The target is Gastrula zinc finger protein XlCGF57.1-like from Obtectomera, possibly just one domain of it.

Target sequence: MKNFADTHNGPSSALAEEESNVGEDKRGRKLKENVSDRQLRRRRRANNQLPEESEKRIAKTMMRRNAITLLESSTAWAFRWFHGTFYCSYCEERFADIDPLRDHVLKNHINEQPTKKIFTKLRENNMVKIDIGDLQCRICNCYIDSVDSLKDHLVSFHKKTFFLDYSDGVLPFKLQMNSFYCQKCFEHFDTFTKVNEHMNSHYQNYICEECGKAFVSKSRFRRHVQSHEIGTFPCSDCKEIFNTRVARLCHRMKVHRKGIRYTCPRCPEVFTHYYSRAKHLVDEHGQQKIDYDCPVCGKTYETASKRAAHFRMTHTNVERKYRCSQCNYSFVTKGKLQRHSMTHMRKLDQ

Starting binder, a 94-residue minibinder: GISLEDLQEMSPEELAEALEDMDDEDLEELLANTGDLVAILEFFADAFAMYPDESDDMMEILLFMMEYLVDNFPDDEDVMQMIGHVLDTFLPGQ

Here is the predicted structure of the unmutated complex.
């Protein structure tokens, strides 16, 4: 198909959106008197990011189609790993060891067609773990050494189609006891935990084994994993060691920054509370007051803390008006319902 | 890249998706490109307080930003006072 003369030069819709949003932001904080031309231009640029988000959804769909083709056409089978435990992707039963998991899958699921169920428990990585330890083509029963060889075989001899601009959506493993090789670079590991972390790093898919959160960035992943450590956060300025990063930072501010002091930049006044300083700047120095609006009900608060407290007390049980027609879920906003509904439009692809 | 104004226009789901793609260099660029470091700190502190489903991600980013600012901008008293406010108001019990 060669008719992609689509240029993403559509400024008129972005202009209309920015005009409707003048005077308030998503957090309900009113922009007093003046929305600058700079803010309007920035809002227009933010709206131009929508095609990139659509591309991420398309990529996810194509990856899942590639994964289904591999699983349908071969003896590979899906599994999950979470908190040091294996899970069957077909029924969610838990296993401590590889051999019982394999026996369970072979006994109970060997003829089961892959469905969207294998994707429903994927944490933020969208990648399906598969075992290729005894990999065969189901169409002709030939033995295959790798996922790449399987793809070449299926295309060449069985006319299967893969979306080659996208990954296969699979993380291949040869499951065995106490000896694992990365199926991408063939580095050796002595535990599944190590080979799984390593394999995910080839795809910028860093998963915390403690809580299951996934990260695209290795830097953020390492920082996040440190948050689970207790008693290992030393102060860089003294000999104190803290149980949490927050406690270390609070100590640094109180001890090494001479406490938390709220000072006026225009007079010698000192305050014990941040909002007392803010009020002083308005009352005594003519600084512009910032109002904080609730994004749900529009009530105005003099501090962000009071708005947040109101929101938690009043709107944590907000009526979910926007009901999905295809399942039991309901949502607070139309936008949330729309984003959720997109998962049903891809139902046949899973 | 992405600016504070861009983030302020996002829904909680959009914000969570955008933050998943941001690494430490992206956060440093955000801090370098804004003229109002107090506003950025206030934004993430407010998001942490208002949207508990995304609070872990926002807390990690908030901690990274506060530590970065203490290390690199220790003489900016308005920023240091905002950090103190965040610690006292949004992260109590330290």
């Amino acid at each position: 198909m060669k008719n992609f003369a689509d240029t993403h030069n559509g400024p008129s819709s972005a202009l209309a959106e920015e005009e409707s949003n003048v005077g308030e932001d998503k957090r309900g904080r009113k922009l007093k008197e003046n929305v600058s031309d700079r803010q309007l231009r920035r809002r227009r640029r933010a709206n131009n990011q929508l095609p990139e988000e659509s591309e991420k959804r398309i990529a996810k769909t194509m990856m899942r189609r590639n994964a289904i083709t591999l699983l349908e056409s071969s003896t590979a089978w899906a599994f999950r790993w979470f908190h040091g435990t294996f899970y069957c992707s077909y029924c969610e039963e838990r296993f401590a060891d590889i051999d019982p998991l394999r026996d369970h899958v072979l006994k109970n699921h060997i003829n089961e067609q892959p469905t969207k169920k294998i994707f429903t428990k994927l944490r933020e990585n969208n990648m399906v773990k598969i075992d290729i330890g005894d990999l065969q083509c189901r169409i002709c029963n030939c033995y295959i050494d790798s996922v790449d060889s399987l793809k070449d075989h299926l295309v060449s001899f069985h006319k299967k189609t893969f979306f080659l601009d996208y990954s296969d959506g699979v993380l291949p493993f040869k499951l065995q006891m106490n000896s694992f090789y990365c199926q991408k670079c063939f580095e050796h590991f002595d535990t599944f935990t190590k080979v799984n972390e390593h394999m995910n790093s080839h795809y910028q898919n860093y998963i915390c084994e403690e809580c299951g959160k996934a990260f695209v960035s290795k830097s953020r992943f390492r920082r996040h994993v440190q948050s689970h450590e207790i008693g290992t956060f030393p102060c860089s300025d003294c000999k104190e060691i803290f149980n949490t990063r927050v406690a270390r930072l609070c100590h640094r501010m109180k001890v090494h920054r001479k406490g938390i002091r709220y000072t006026c930049p225009r007079c010698p006044e000192v305050f014990t509370h941040y909002y007392s300083r803010a009020k002083h700047l308005v009352d005594e120095h003519g600084q512009q007051k910032i109002d904080y609006d609730c994004p749900v009900c529009g009530k105005t608060y003099e501090t962000a803390s009071k708005r947040a407290a109101h929101f938690r007390m009043t709107h944590t049980n907000v009526e979910r008006k926007y009901r999905c027609s295809q399942c039991n879920y309901s949502f607070v906003t139309k936008g949330k319902l729309q984003r959720h509904s997109m998962t049903h439009m891809r139902k046949l692809d899973q | 890249g992405i600016s504070l104004e861009d983030l302020q226009e996002m829904s909680p789901e959009e914000l969570a998706e955008a933050l998943e793609d941001m690494d430490d260099e992206d956060l440093e660029e955000l801090l370098a490109n804004t003229g109002d470091l107090v506003a950025i700190l206030e934004f993430f502190a407010d998001a942490f307080a208002m949207y508990p489903d995304e609070s872990d991600d926002m807390m990690e980013i908030l901690l990274f930003m506060m530590e970065y600012l203490v290390d690199n901008f220790p003489d900016d008293e308005d920023v240091m006072q905002m950090i103190g406010h965040v610690l006292d108001t949004f992260l109590p019990g330290q």

The site is a broad, largely helical surface running from target Lys213 to Thr316, with many arginines among its nonpolar and aromatic side chains. Substitutions are always in the binder, and residues numbered above 94 always belong to the target. All structures and effects here come from computation, with no experiment behind them. The modelled pose shifts at every step, so contacts can also change far from a substitution.

The first step, Glu14Gln/Asp46Tyr, is predicted to be detrimental to binding. Binder position 14, in helix 2, has no steady target contact with either side chain. Asp46, in helix 4, forms a salt bridge with target Arg307, whereas tyrosine only rests against it, and binder Ala49 loses its backbone hydrogen bond to Arg312. The missing charge pair is a plausible cause, and the starting design remains the running best.

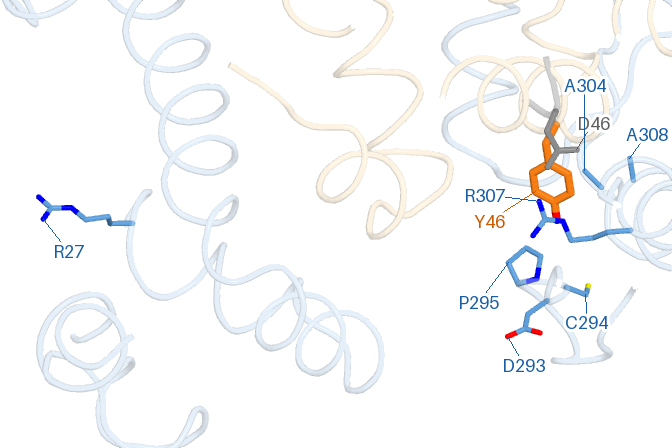
Asp46Tyr near target Arg307, Ala304 and Ala308, with the old side chain gray, the new one orange and target residues blue. The close-ups each come from a single predicted structure, whose polar contacts are dashed; some don't hold up in repeat predictions, and the text doesn't count them.

Per the model, binding after Glu9Asp/Leu63Lys moves downward relative to the running best. Binder position 9, in helix 1, stays clear of the target. Leu63, in helix 5, lies against Arg245 and Val246, and lysine keeps only the valine contact. A positive charge probably sits poorly beside the arginine, and the pair is dropped.

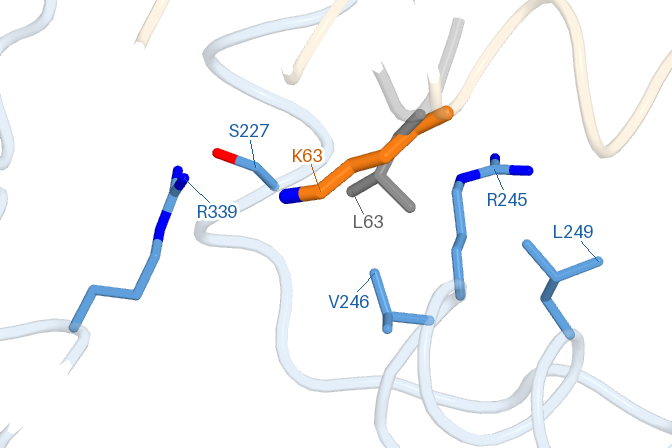
Leu63Lys with target Arg245, Val246 and Leu249.

Predicted binding after Glu14Gln/Phe43Glu remains comparable, so neither substitution is kept. Binder Gln14 just grazes Lys121, and position 43 in helix 4 has no steady contact before or after. Binder Ala16 and Glu17 reach target Phe82, and Glu17 pairs with target Arg80, but contacts with Arg220, Arg223 and Arg257 are lost. These changes may cancel out.

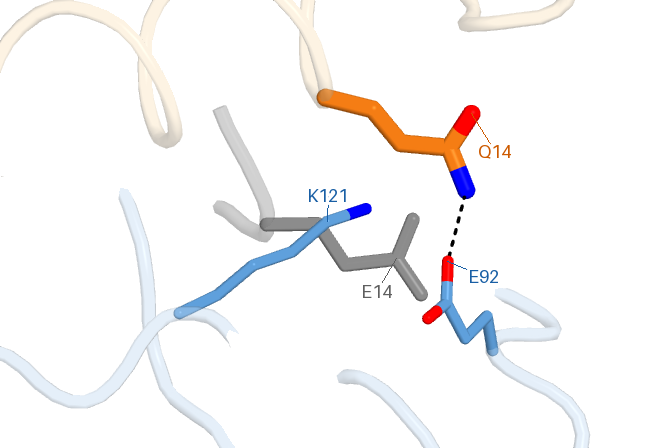
Glu14Gln near target Glu92 and Lys121, with the old binder overlaid on the new pose.

Adding Ala47Ile/Gln81Met should, by the model, make binding tighter. Binder position 47, in helix 4, makes no steady target contact either way. Gln81, in helix 6, touches Tyr262 and hydrogen bonds to Thr263 and Arg277, while methionine gives up those bonds to lie against Arg261, Tyr262 and Arg277. Its flexible chain may suit the ring and the arginine stems, though Ile47 could also act indirectly. This variant becomes the running best.

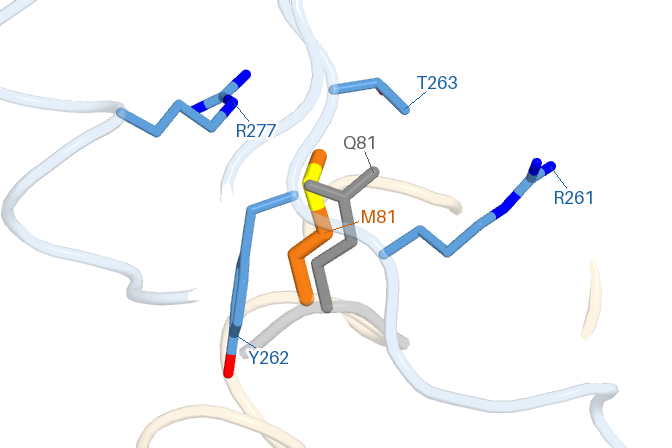
Gln81Met among target Arg261, Tyr262, Thr263 and Arg277.

The modelled interaction between the target and the Asp46Glu/Val70Tyr variant benefits. Glutamate keeps the Arg307 salt bridge and, being longer, also reaches Ala304 and Ala308. Binder Val70, in helix 5, only brushes Leu249, Arg252 and Met253. Tyrosine settles against these and Arg257, and hydrogen bonds to the Arg252 backbone. Either substitution could account for the gain, and both are carried forward.

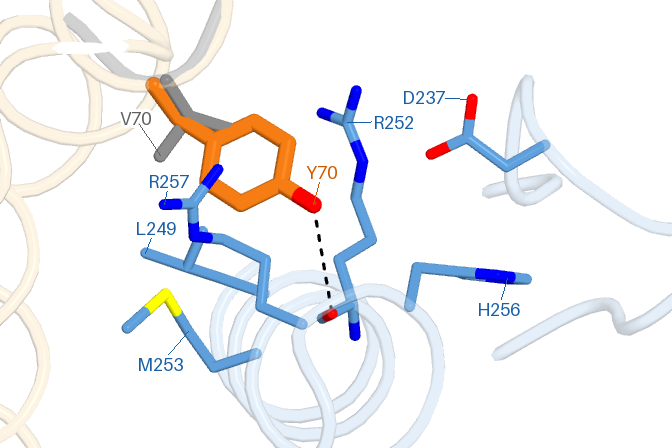
Val70Tyr with target Leu249, Arg252, Met253 and Arg257, the old binder overlaid on the new pose.

I'd call Met81Gln/Asp88Glu neutral for predicted binding. Binder Gln81 recovers its hydrogen bonds to Thr263 and Arg277 but leaves Arg261. Further along helix 6, Asp88 hardly reaches Ile260 and Tyr262, whereas glutamate lies against both and hydrogen bonds to the tyrosine. Glu88 may offset the loss of methionine, or glutamine may serve about as well at 81. The running best is unchanged.

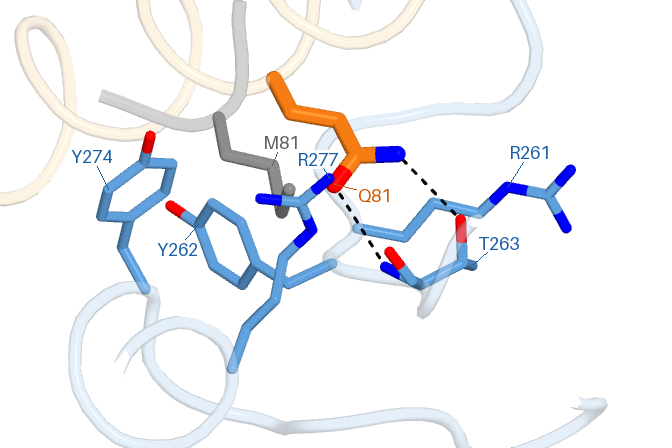
Met81Gln with target Arg261, Tyr262, Thr263 and Arg277.

For binding to the target, Tyr70Ser/Asp88Val is computed to be detrimental. Binder Ser70 makes a backbone hydrogen bond to Arg257 but gives up the ring's contacts with Leu249, Arg252 and Met253. Val88, like the aspartate, is marginal to the interface and only skims Tyr262. Losing the ring therefore seems the likelier cause, and the pair is discarded.

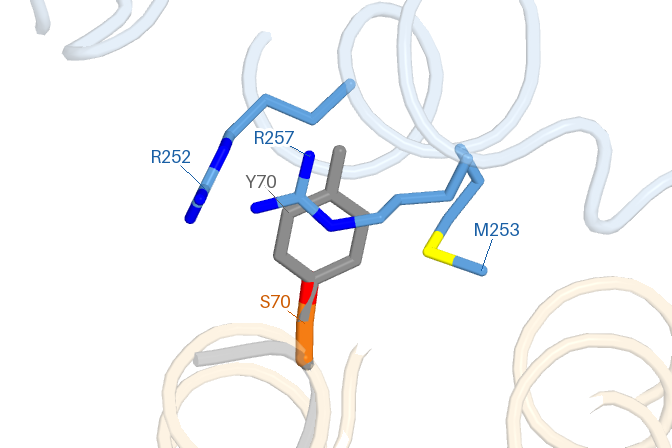
Tyr70Ser near target Arg252, Met253 and Arg257, with the old binder overlaid on the new pose.

Per the model, binding after Gly84Lys moves neither up nor down. Binder Gly84, in helix 6, makes only glancing contact with Met253, Ile260 and Tyr262, and lysine extends onto the latter two. Its charge, in an already positive region, may cancel what the added packing offers. Glycine stays.

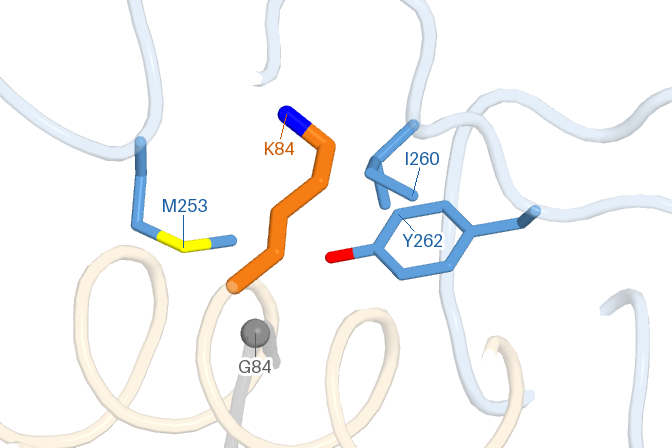
Gly84Lys with target Met253, Ile260 and Tyr262.

Predicted binding after Glu46Trp/Asp71Glu deteriorates sharply. Binder position 71, in helix 5, pairs with Arg252 as either acid. Trp46 touches Pro295 and Arg307 but loses the salt bridge and the contacts with Ala304 and Ala308. Nearby, binder Met50 leaves Ala308 and Tyr51 leaves Phe311. As with tyrosine earlier, a bulky ring appears to be a poor replacement for the acid, and neither substitution is kept.

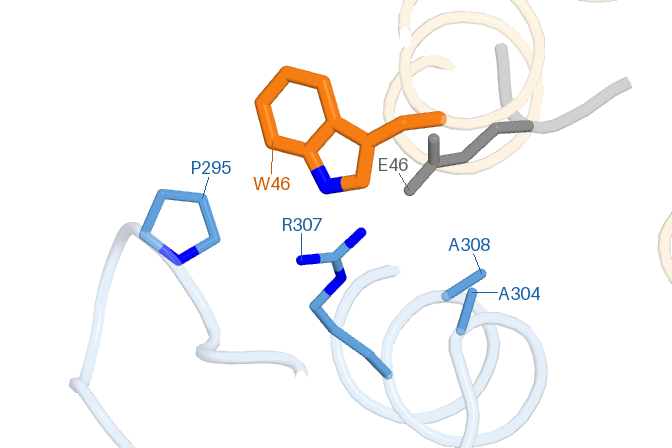
Glu46Trp among target Pro295, Ala304, Arg307 and Ala308.

Adding Glu42Tyr/Ile61Gly is expected to make binding weaker. Binder Glu42, in helix 4, hydrogen bonds to Tyr292 and lies against it and Ala304, while tyrosine retains only the packing on Tyr292. Position 61 has no steady target contact in either design, but glycine could loosen helix 5. Salt bridges to Arg223 and Arg277 also disappear. The two effects cannot be separated, and the running best stands.

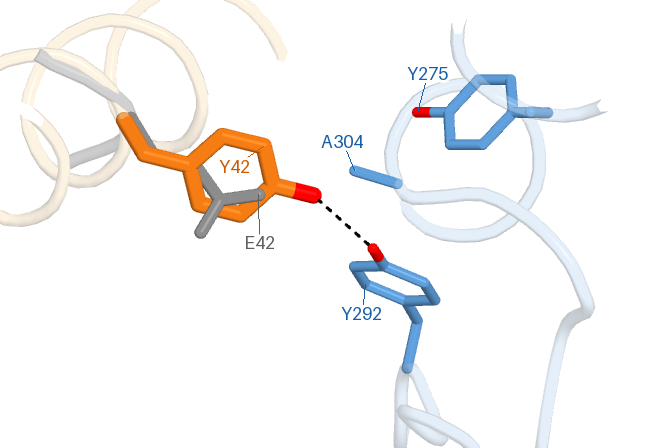
Glu42Tyr near target Tyr275, Tyr292 and Ala304, with the old binder overlaid on the new pose.

The interaction between the target and the Asp23Glu variant benefits in the model. Binder Asp23, in the loop between helices 2 and 3, scarcely reaches Ser219. Glutamate hydrogen bonds to Ser217 and Ser219 and to the backbone of Lys218 and Ser219. Binder Leu19, Asp21 and Met22 also gain contacts, with Arg220, Val216 and Ser217 respectively. The charge is unchanged, so the extra reach probably explains the gain, and this becomes the running best.

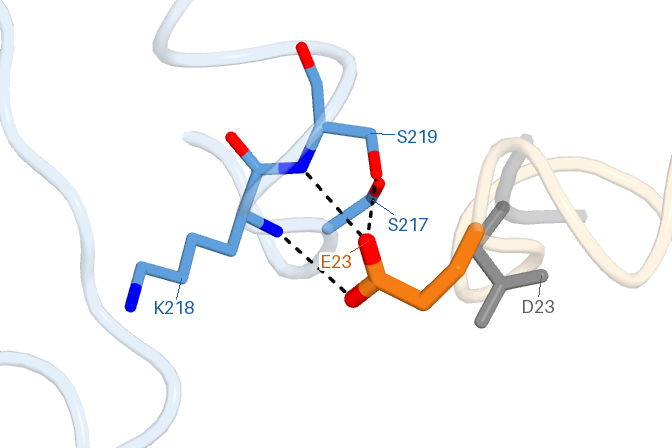
Asp23Glu with target Ser217, Lys218 and Ser219, the old binder overlaid on the new pose.

I'd call Asp6Gln/Met82Trp a loser for predicted binding. Binder position 6, in helix 1, stays away from the target, and position 82, in helix 6, rests on Tyr274 with either side chain. Elsewhere, binder Glu42 loses its hydrogen bond to Tyr292 and Asp78 its salt bridge with Arg277. The larger ring may push the surfaces out of register, though the local contacts do not explain the result. Both substitutions are dropped.

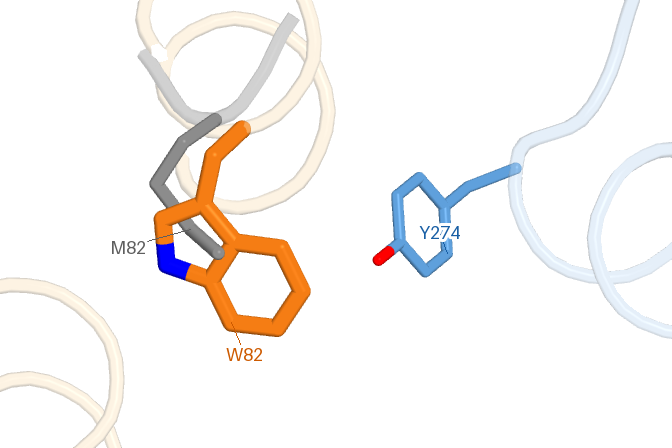
Met82Trp beside target Tyr274.

For binding to the target, Glu46Lys/Met81Ile is predicted to be strongly detrimental. Binder Lys46 has no steady contact where glutamate engages Ala304 and Arg307, and Glu42 again loses its bond to Tyr292. Ile81 keeps the packing on Tyr262 and Arg277 and adds Tyr274. Repulsion between the lysine and Arg307 is the more likely culprit, and the pair is not adopted.

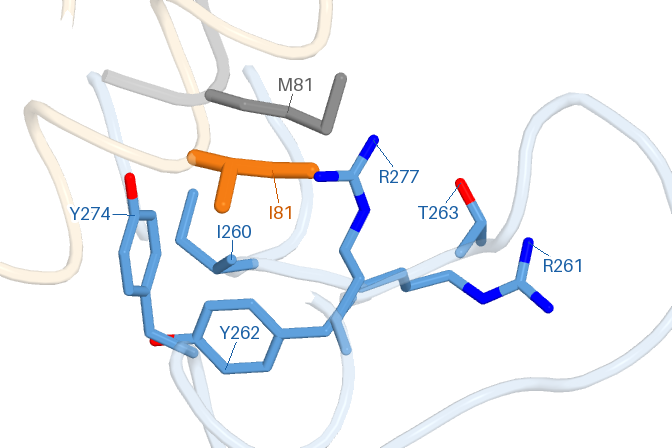
Met81Ile among target Tyr262, Tyr274 and Arg277.

Per the model, binding after His85Arg moves downward. Binder His85, in helix 6, lies against Tyr274 and Tyr275 and hydrogen bonds to the latter. Arginine keeps the backbone bond to Tyr262 but abandons Tyr275, bonding instead to Tyr274 and Tyr292. Binder Glu42 loses its own bond to Tyr292, so the long side chain may be competing for that partner. Histidine is retained.

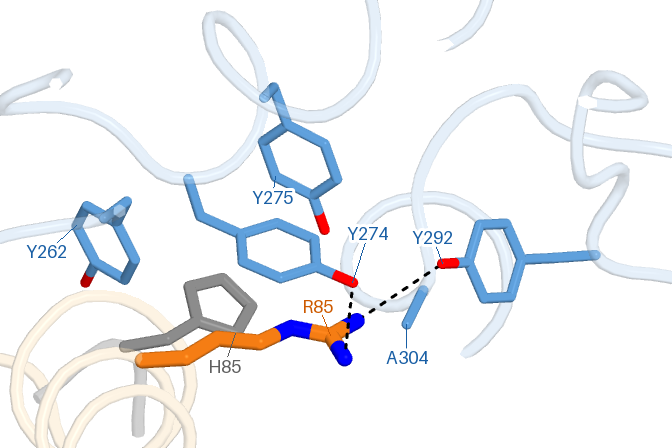
His85Arg among target Tyr262, Tyr274, Tyr275 and Tyr292.

The best design overall carries Asp23Glu/Asp46Glu/Ala47Ile/Val70Tyr/Gln81Met. It is predicted to bind far better than the starting design, and its interface is modelled with confidence.

Final sequence: GISLEDLQEMSPEELAEALEDMEDEDLEELLANTGDLVAILEFFAEIFAMYPDESDDMMEILLFMMEYLYDNFPDDEDVMMMIGHVLDTFLPGQ

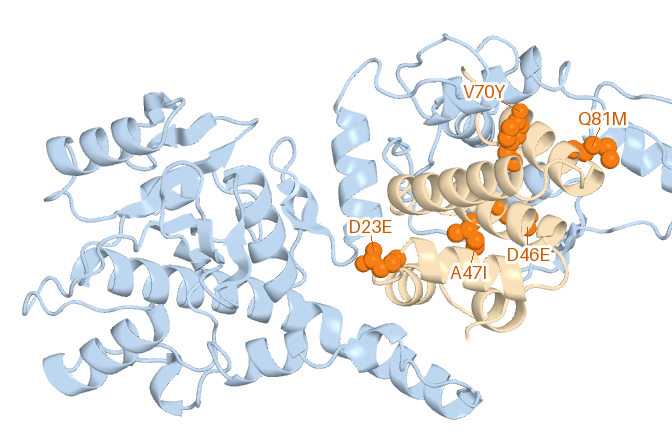
The final complex, with the target pale blue, the binder pale orange and side chains that differ from the start as orange spheres.

Against this target, the predictions favor an acidic binder, with helices 4 to 6 and the loop around position 23 carrying most of the interface. The clearest preferences, each tested alone, are glutamate over aspartate at binder position 23, reaching target Ser217 to Ser219, and histidine over arginine at 85, against Tyr274 and Tyr275. Paired substitutions point to an acid at 46 facing Arg307, tyrosine at 70 over Leu249 and Met253, leucine at 63 beside Val246, and glutamate at 42 bonding to Tyr292. Position 81 appears to accept methionine or glutamine. Binder acids at 24, 57, 60, 67, 71 and 78 supply further salt bridges, though their importance is not isolated.

The predictions disfavor variants that put a ring or lysine at binder position 46, lysine at 63, serine at 70 or tryptophan at 82. Extra contact alone, as with Lys84, brings no computed gain.